# A nanobody against a DUF1508 domain

A lone aspartate sat among arginines and hydrophobic side chains on one face of the target, a DUF1508 domain-containing protein from a Gemmatimonadota bacterium. The binder was a nanobody of 121 residues, numbered sequentially along its chain rather than by an antibody scheme. Nothing was measured in a laboratory: every structure and outcome here was computed.

Target sequence: MNPVAYKGFAITPRTFQIHGSGRWTLDLLIGRNRRLRAFSGPNTYSTQEAAIIGCCEFGRRIIDGQVQHYPVDDLP

Starting nanobody: QVQLVESGGGLVQAGGSLRLSCAASGFTFGILYAYWYRQAPGKEREWVAAILWENGRTRYADSVKGRFTISRDNAKNTVYLQMNSLKPEDTAVYYCNVLIAITLDTAKDYWGQGTQVTVSA

Computed backbone of the complex, before any changes:
């Protein structure tokens, strides 16, 4: 999936479909200054498009320091 | 060159157990995600389990939850699938899929060649 730029970071959705329920996961990469980290969250979505949007929103919240359990202090 | 080596498949009776392994090598940075998929004859490939490498968070398909356990050994760059209480419906070719950081800012998915698991009634 194509990365989305935000405040000098790149957010790349990595959502996949849960077999059974058919719901899509909240999984993503965040990269900056030649470092990548993978993140996941608890939400699921009914469509791939909704999950991609959710990944970008969650990624922006991580970058903004609004997600208490996902510090980005190892990203420069 | 990145290589994935899968092992641990075979023939087992219903109710039995198998442990699949997928060892990754040939890269400098690290594994980001690892997954197991399976494909039964005449069916589409389906996702089975996932693990987030950094913290070990796992996810499972509904049909295997409680019976299968994905795990990893960071020192060996190896992902495992412990399959317990096997059913004939679990018969499939099992594939590992690993997302690996191949440069400082790029990552790529790699797929194993598959290992056959056959569960007899």
């Amino acid at each position: 999936m194509n990365p989305v730029a935000y405040k000098g970071f790149a957010i790349t959705p990595r959502t996949f479909q849960i077999h059974g329920s058919g719901r899509w996961t909240l999984d993503l990469l965040i990269g900056r200054n030649r470092r990548l980290r993978a993140f996941s969250g608890p939400n699921t979505y009914s469509t791939q498009e909704a999950a991609i949007i959710g990944c970008c929103e969650f990624g922006r919240r991580i970058i903004d320091g609004q997600v208490q359990h996902y510090p980005v202090d190892d990203l420069p | 060159q990145v290589q994935l080596v899968e092992s641990g498949g075979g023939l087992v009776q219903a109710g039995g157990s198998l442990r699949l392994s997928c060892a990754a090598s040939g890269f400098t940075f690290g594994i980001l995600y690892a997954y197991w998929y399976r494909q039964a004859p005449g069916k589409e490939r389906e996702w089975v389990a996932a693990i987030l490498w950094e913290n070990g968070r796992t996810r499972y398909a509904d049909s295997v939850k409680g019976r299968f356990t994905i795990s990893r050994d960071n020192a060996k760059n190896t992902v495992y699938l412990q399959m317990n209480s096997l059913k004939p419906e679990d018969t499939a070719v099992y594939y590992c899929n690993v997302l690996i950081a191949i440069t400082l800012d790029t990552a790529k998915d790699y797929w194993g060649q598959g290992t056959q698991v056959t569960v007899s009634a």

The starting binder was the first working design, and each trial was compared with the working design of the moment.

## The central strands and the CDR3 edge

Leucine in place of Arg59 (CDR2), with glutamate in place of Thr106 (CDR3), was predicted to weaken binding greatly. Arg59 had formed a salt bridge with the target's aspartate, Asp27, hydrogen-bonded to its Gly41 backbone and lain against its Phe16 and Thr25. Thr106 had only grazed target Leu36. The variant could not be docked reliably. Leucine can form neither polar bond, a plausible but unisolated cause.

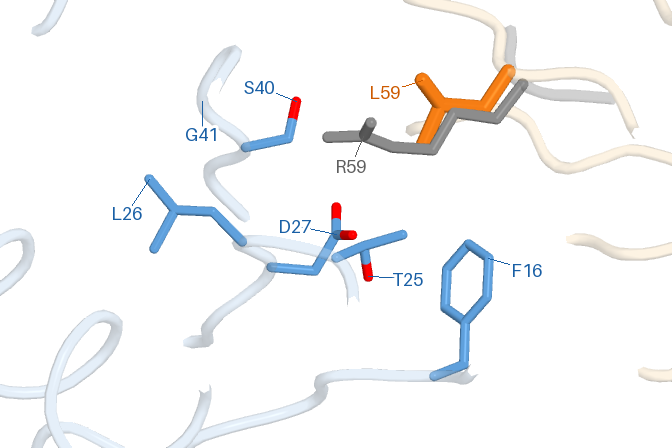
Leucine (orange) in place of Arg59 (gray), with target residues in blue, including Phe16, Thr25, Asp27 and Gly41. Each close-up shows one of several predicted models, with close polar atoms joined by dashes; a bond that most other predictions lack is treated as absent in the text.

With tyrosine in place of Leu52 in CDR2, binding was expected to be much weaker. Leucine had rested on target Ala38 and Phe39, and the variant found no dependable placement. An aromatic ring may have been too bulky against that strand.

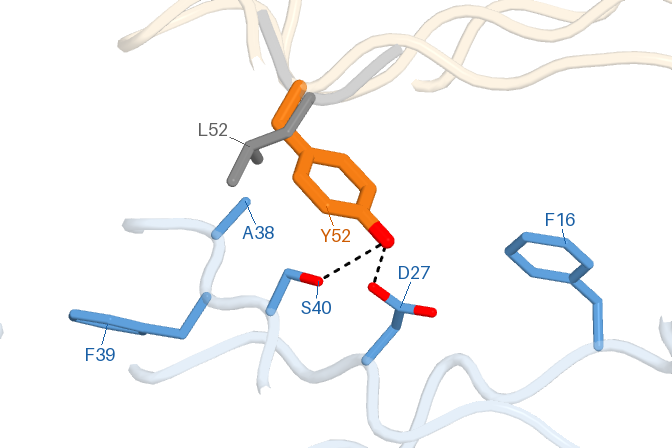
Tyrosine in place of Leu52, near target Ala38, Phe39 and Ser40.

The binder bearing tyrosines in place of Leu99 and Asp105 was modelled to stick far less well than the working design. In CDR3, Leu99 had touched target Arg14 and Leu29, and Asp105 target Arg34. No credible complex emerged to show which ring was unwelcome.

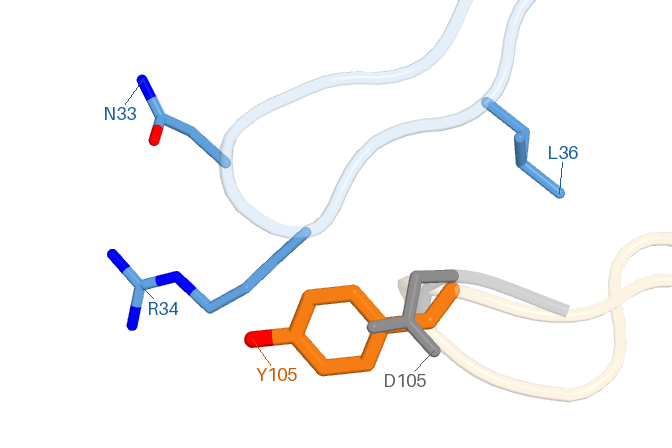
Tyrosine in place of Asp105, near target Arg34 and Leu36.

Alanine in place of Tyr33 in CDR1 improved predicted binding. Tyrosine had covered target Asp27 and Ala38 and hydrogen-bonded to Asp27 and the Phe39 backbone. Alanine made no lasting contact, but the binder shifted: its Leu32 reached target Leu36, and its Glu54 gained a salt bridge with target Arg35. Meanwhile its Tyr35 lost a hydrogen bond to target Arg14, and its Ala50 and Arg59 left target Phe16. The ring had perhaps prevented a better overall fit. Ala33 was carried forward.

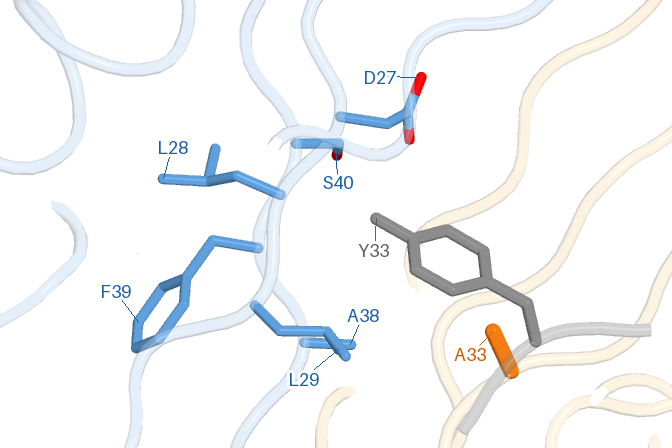
Alanine in place of Tyr33, near target Asp27, Ala38 and Phe39.

Putting serine in place of Asn55 in CDR2 was expected to make binding tighter. Asparagine had only brushed target Tyr70 and serine made no consistent contact, so the contacts did not explain the gain. Ser55 joined the working design.

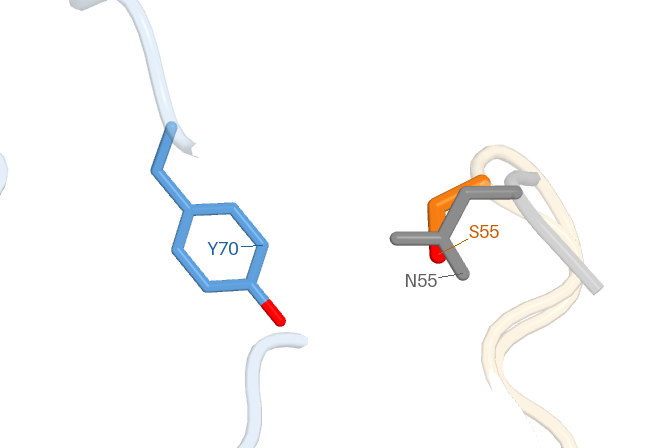
Serine in place of Asn55, near target Tyr70.

## CDR2 and the target's arginines

The binder carrying asparagine in place of Leu52 and serine in place of Thr103 was predicted to hold far less well than the working design. Leucine's packing across target Ala38, Phe39 and Ser40 gave way to a hydrogen bond with the Ala38 backbone, and binder Arg59 gained one to the target's Gly41 backbone. Position 103 in CDR3 stayed clear of the target. Lost hydrophobic cover was the likelier cause, though the substitutions were not separated.

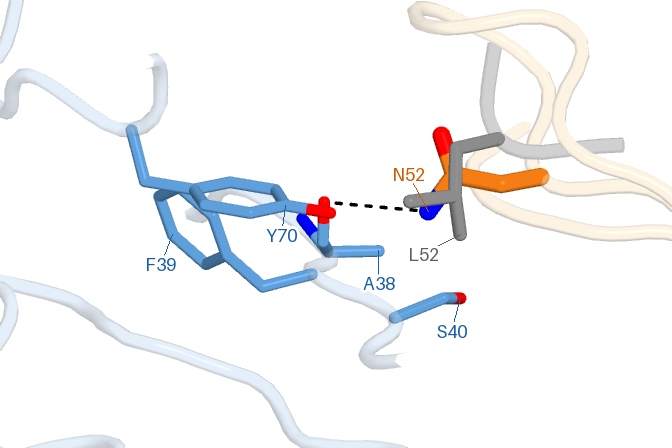
Asparagine in place of Leu52, near target Ala38, Phe39 and Ser40.

Serine in place of Thr106, with arginine in place of Asp109, sharply weakened computed binding. Thr106 had been marginal, whereas Asp109 in CDR3 had formed a salt bridge with target Arg14. No trustworthy pose remained. Setting two positive charges together could explain this, but the reversal was not tested alone.

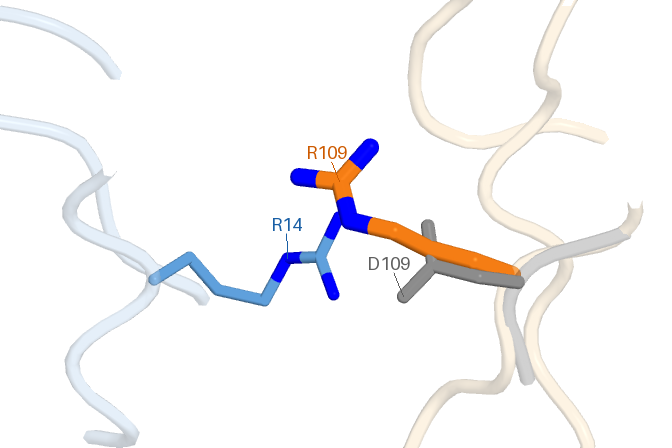
Arginine in place of Asp109 near target Arg14, with the variant laid onto the earlier design's pose.

Introducing glutamine in place of Glu54 in CDR2 was expected to make binding much weaker. Glutamate had bridged both Arg35 and Arg37 of the target, while glutamine merely lay against Arg37. The binder's framework Glu46 also lost its hydrogen bond to target His19. The two side chains are nearly the same shape, which pointed to charge as what mattered.

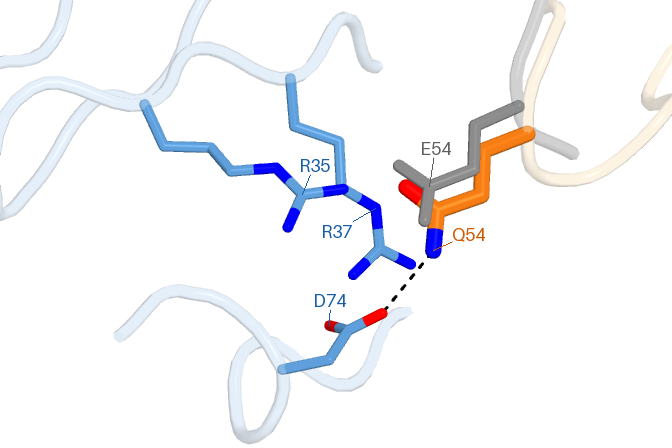
Glutamine in place of Glu54, near target Arg35 and Arg37.

The binder with asparagine in place of Asp105 was modelled to stick about as well as the working design. Aspartate's packing and salt bridge with target Arg34 dwindled to glancing contact with Arg34 and Leu36. This charge pair on a target loop apparently contributed little, perhaps because water competed for it. Asp105 stayed.

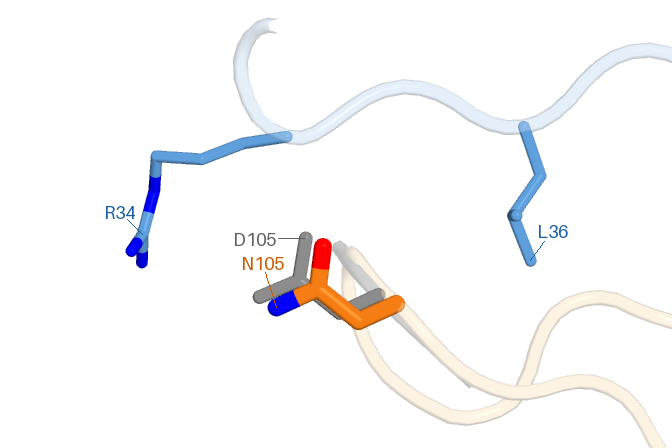
Asparagine in place of Asp105, near target Arg34 and Leu36.

Valine in place of Leu52 weakened predicted binding. It still touched target Ala38 and Ser40 but no longer Phe39, and binder Glu54 stopped packing on target Arg37. One carbon smaller than leucine, valine seemed too short to cover the strand.

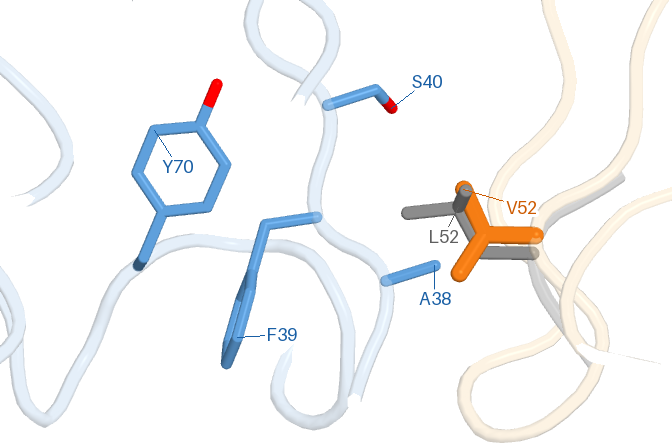
Valine in place of Leu52, near target Ala38, Phe39 and Ser40.

Combining glutamine in place of Glu54 with tryptophan in place of Thr106 was expected to make binding far weaker. Glutamine hydrogen-bonded to target Arg37 and lay along it, but both salt bridges were gone. Tryptophan, like threonine, scarcely met target Leu36. The earlier result for glutamine alone suggested that the lost charge was sufficient explanation.

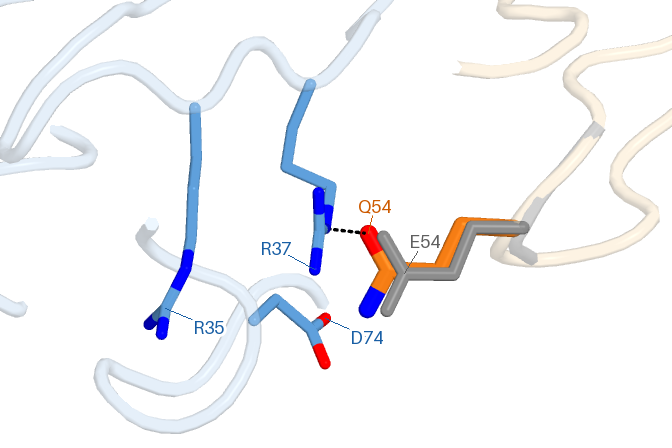
Glutamine in place of Glu54, beside target Arg35, Arg37 and Asp74.

The binder bearing phenylalanine in place of Leu52 and leucine in place of Arg59 was predicted to stick much worse than the working design. It had no convincing pose. One substitution put a ring where leucine had covered target Ala38 to Ser40, and the other removed the charge paired with target Asp27. Either could have been responsible.

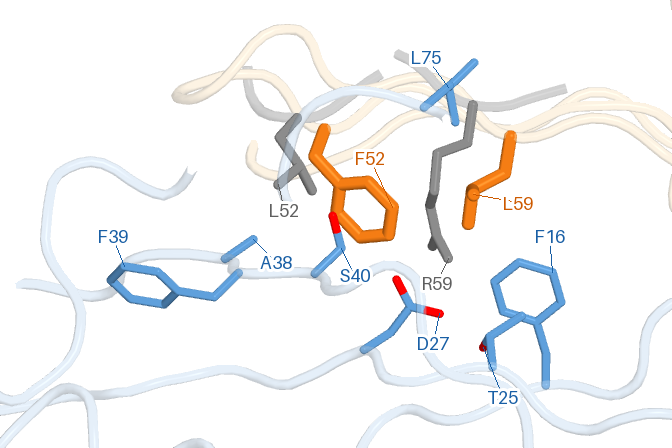
Phenylalanine in place of Leu52 and leucine in place of Arg59, near target Asp27, Ala38, Phe39 and Ser40.

## Around target Leu36 and Ala38

Phenylalanine in place of Leu32 in CDR1 greatly weakened modelled binding. Leucine had nestled against target Leu36, and the variant could not be placed with confidence. Both side chains are hydrophobic, so the ring's size or flat shape was the probable obstacle.

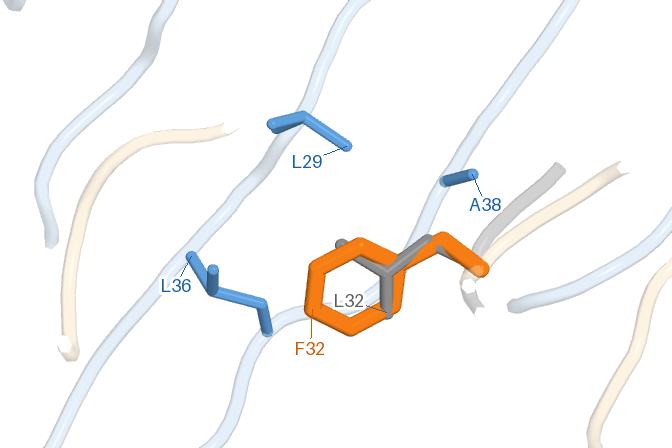
Phenylalanine in place of Leu32, near target Leu29, Leu36 and Ala38.

With arginine in place of Thr106, binding was expected to be about the same. Both residues only skimmed target Leu36, although binder Glu46 lost its hydrogen bond to target His19. Tolerance of so different a side chain suggested that position 106 had played a minor part in the earlier pairs. Thr106 was kept.

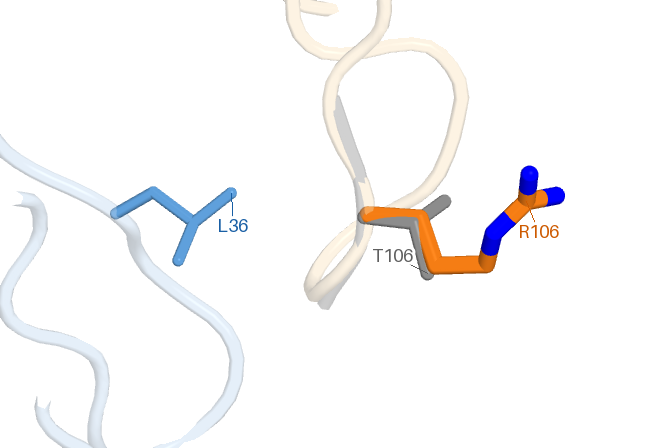
Arginine in place of Thr106, near target Leu36.

The binder with phenylalanine in place of Ala33 and aspartate in place of Thr103 was computed to stick less well than the working design. The ring added packing on target Asp27, Leu29 and Ala38, and binder Leu32 reached the latter two as well. However, binder Leu52 left target Ser40, and Glu54 lost its bridge to target Arg35. As with the original tyrosine, a ring at 33 coincided with the absence of that bridge, though Asp103, still away from the target, may also have contributed.

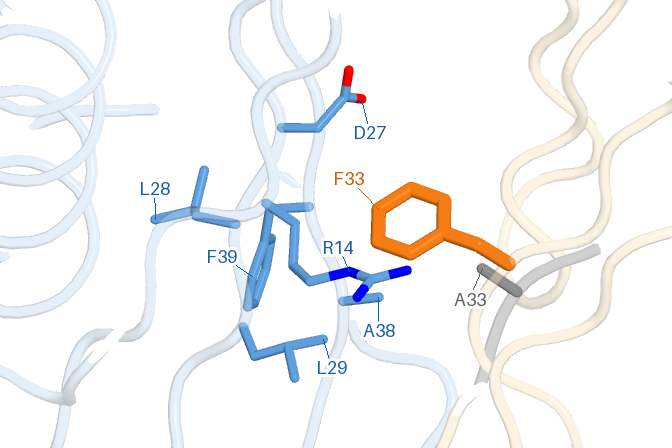
Phenylalanine in place of Ala33, near target Asp27, Leu29 and Ala38.

## Around target Ser40 and Gly41

Isoleucine in place of Leu52, with tyrosine in place of Arg57, improved predicted binding. Isoleucine preserved the packing on target Ala38, Phe39 and Ser40. In the same CDR2, Arg57's hydrogen bonds to the target's Ser40 backbone and Tyr70 gave way to a ring lying on Ser40 and Gly41, where glycine leaves room for a flat group. Binder Arg59 gained packing on target Thr25 and a hydrogen bond to Ser40, while Glu54 lost its packing on target Arg37. Neither substitution could be credited alone, and both were carried forward.

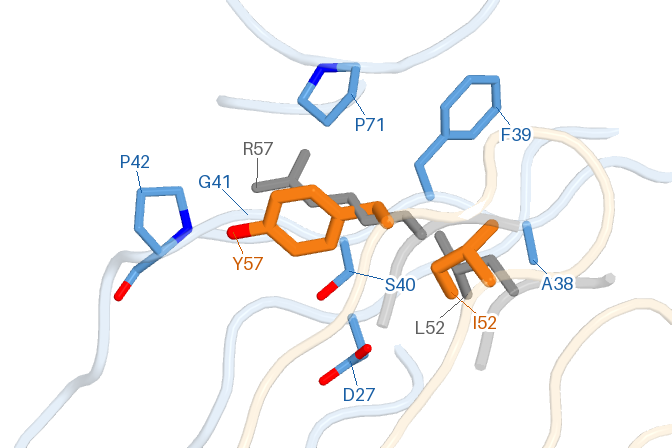
Isoleucine in place of Leu52 and tyrosine in place of Arg57, along target Ala38, Phe39, Ser40 and Gly41.

Putting alanine in place of Tyr35 and threonine in place of Ser55 was expected to leave binding much as it was. Tyr35 in CDR1 had touched target Phe16 and regained its hydrogen bond to Arg14, and alanine did neither. Serine had barely reached target Val72, whereas threonine settled against Tyr70. Binder Arg59 left target Thr25. The changes may have been minor or may have cancelled, and neither was adopted.

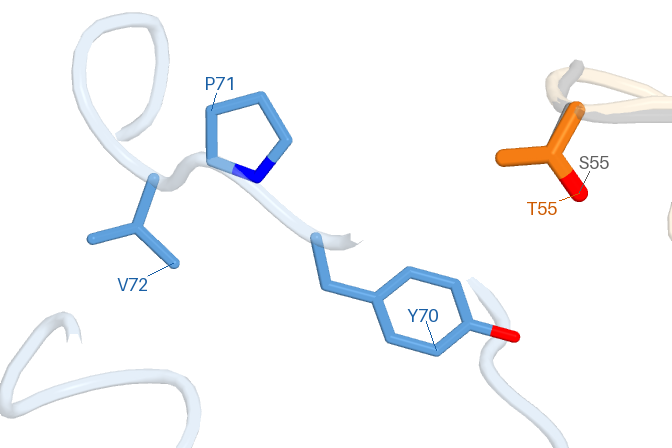
Threonine in place of Ser55, near target Tyr70 and Val72.

The binder bearing histidine in place of Arg59 was predicted to hold far less well than the working design. Arginine's salt bridge to target Asp27, hydrogen bond to Ser40 and packing on Thr25 shrank to a hydrogen bond with Asp27. A new bond from binder Tyr57 to the target's Gly41 backbone did not compensate. Histidine is shorter and mostly neutral, so, like leucine, it probably lacked the needed reach and charge.

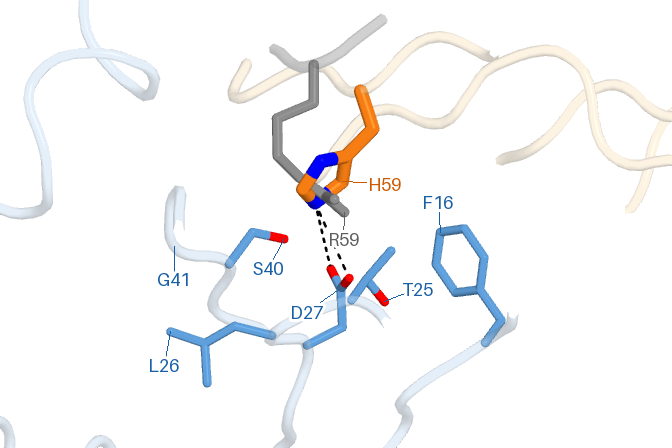
Histidine in place of Arg59, near target Thr25, Asp27 and Ser40.

Isoleucine in place of Tyr57 severely weakened modelled binding. It touched target Tyr70 instead of Ser40 and Gly41. Binder Ile52 lost target Phe39 and Arg59 lost Thr25, although Glu54 regained packing on target Arg37. Tyrosine and the earlier arginine both have long side chains with flat ends and had both reached Ser40, which the shorter, branched isoleucine apparently could not.

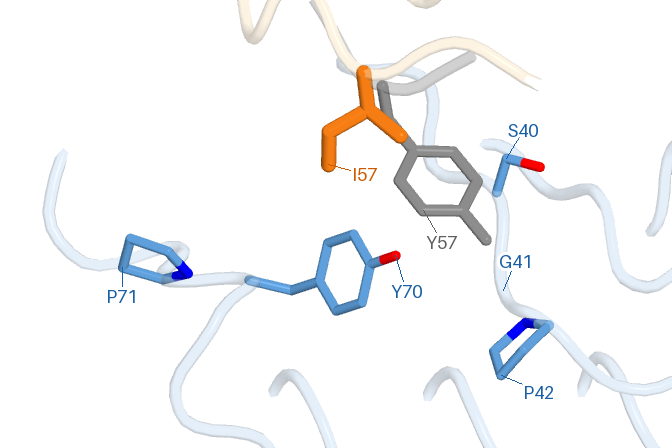
Isoleucine in place of Tyr57, near target Ser40, Gly41 and Tyr70.

## The whole interface

The best design had alanine in place of Tyr33, isoleucine in place of Leu52, serine in place of Asn55 and tyrosine in place of Arg57. It was predicted to bind far better than the start, with a confidently modelled interface.

Final nanobody: QVQLVESGGGLVQAGGSLRLSCAASGFTFGILAAYWYRQAPGKEREWVAAIIWESGYTRYADSVKGRFTISRDNAKNTVYLQMNSLKPEDTAVYYCNVLIAITLDTAKDYWGQGTQVTVSA

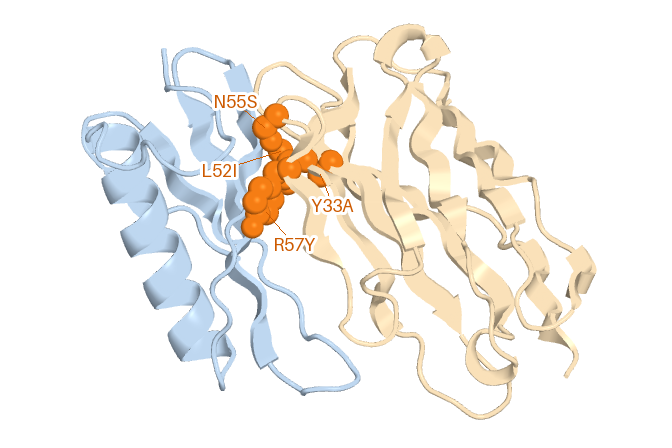
The final complex, with the target pale blue, the binder pale orange and side chains that differ from the start as orange spheres.

The predictions favored a binder whose CDR2 carried the interface: arginine at 59 for target Asp27, glutamate at 54 for target Arg35 and Arg37, isoleucine or leucine at 52 across target Ala38 to Ser40, and tyrosine at 57 over target Ser40 and Gly41. They also favored leucine at 32 against target Leu36, a small residue at 33 and serine at 55. Less directly, they supported keeping Leu99 and Asp109 against target Arg14. The binder's framework Glu46 and Trp47 met the target's Phe16, Ile18 and His19 but were never varied, while binder positions 105 and 106 each tolerated a substitution.

The changes to avoid, by these predictions, were loss of charge at 54 or 59, rings at 32 or 52, a shorter side chain at 52 and isoleucine at 57. Evidence from paired substitutions also argued against a polar residue at 52, a ring at 33 and a positive charge at 109.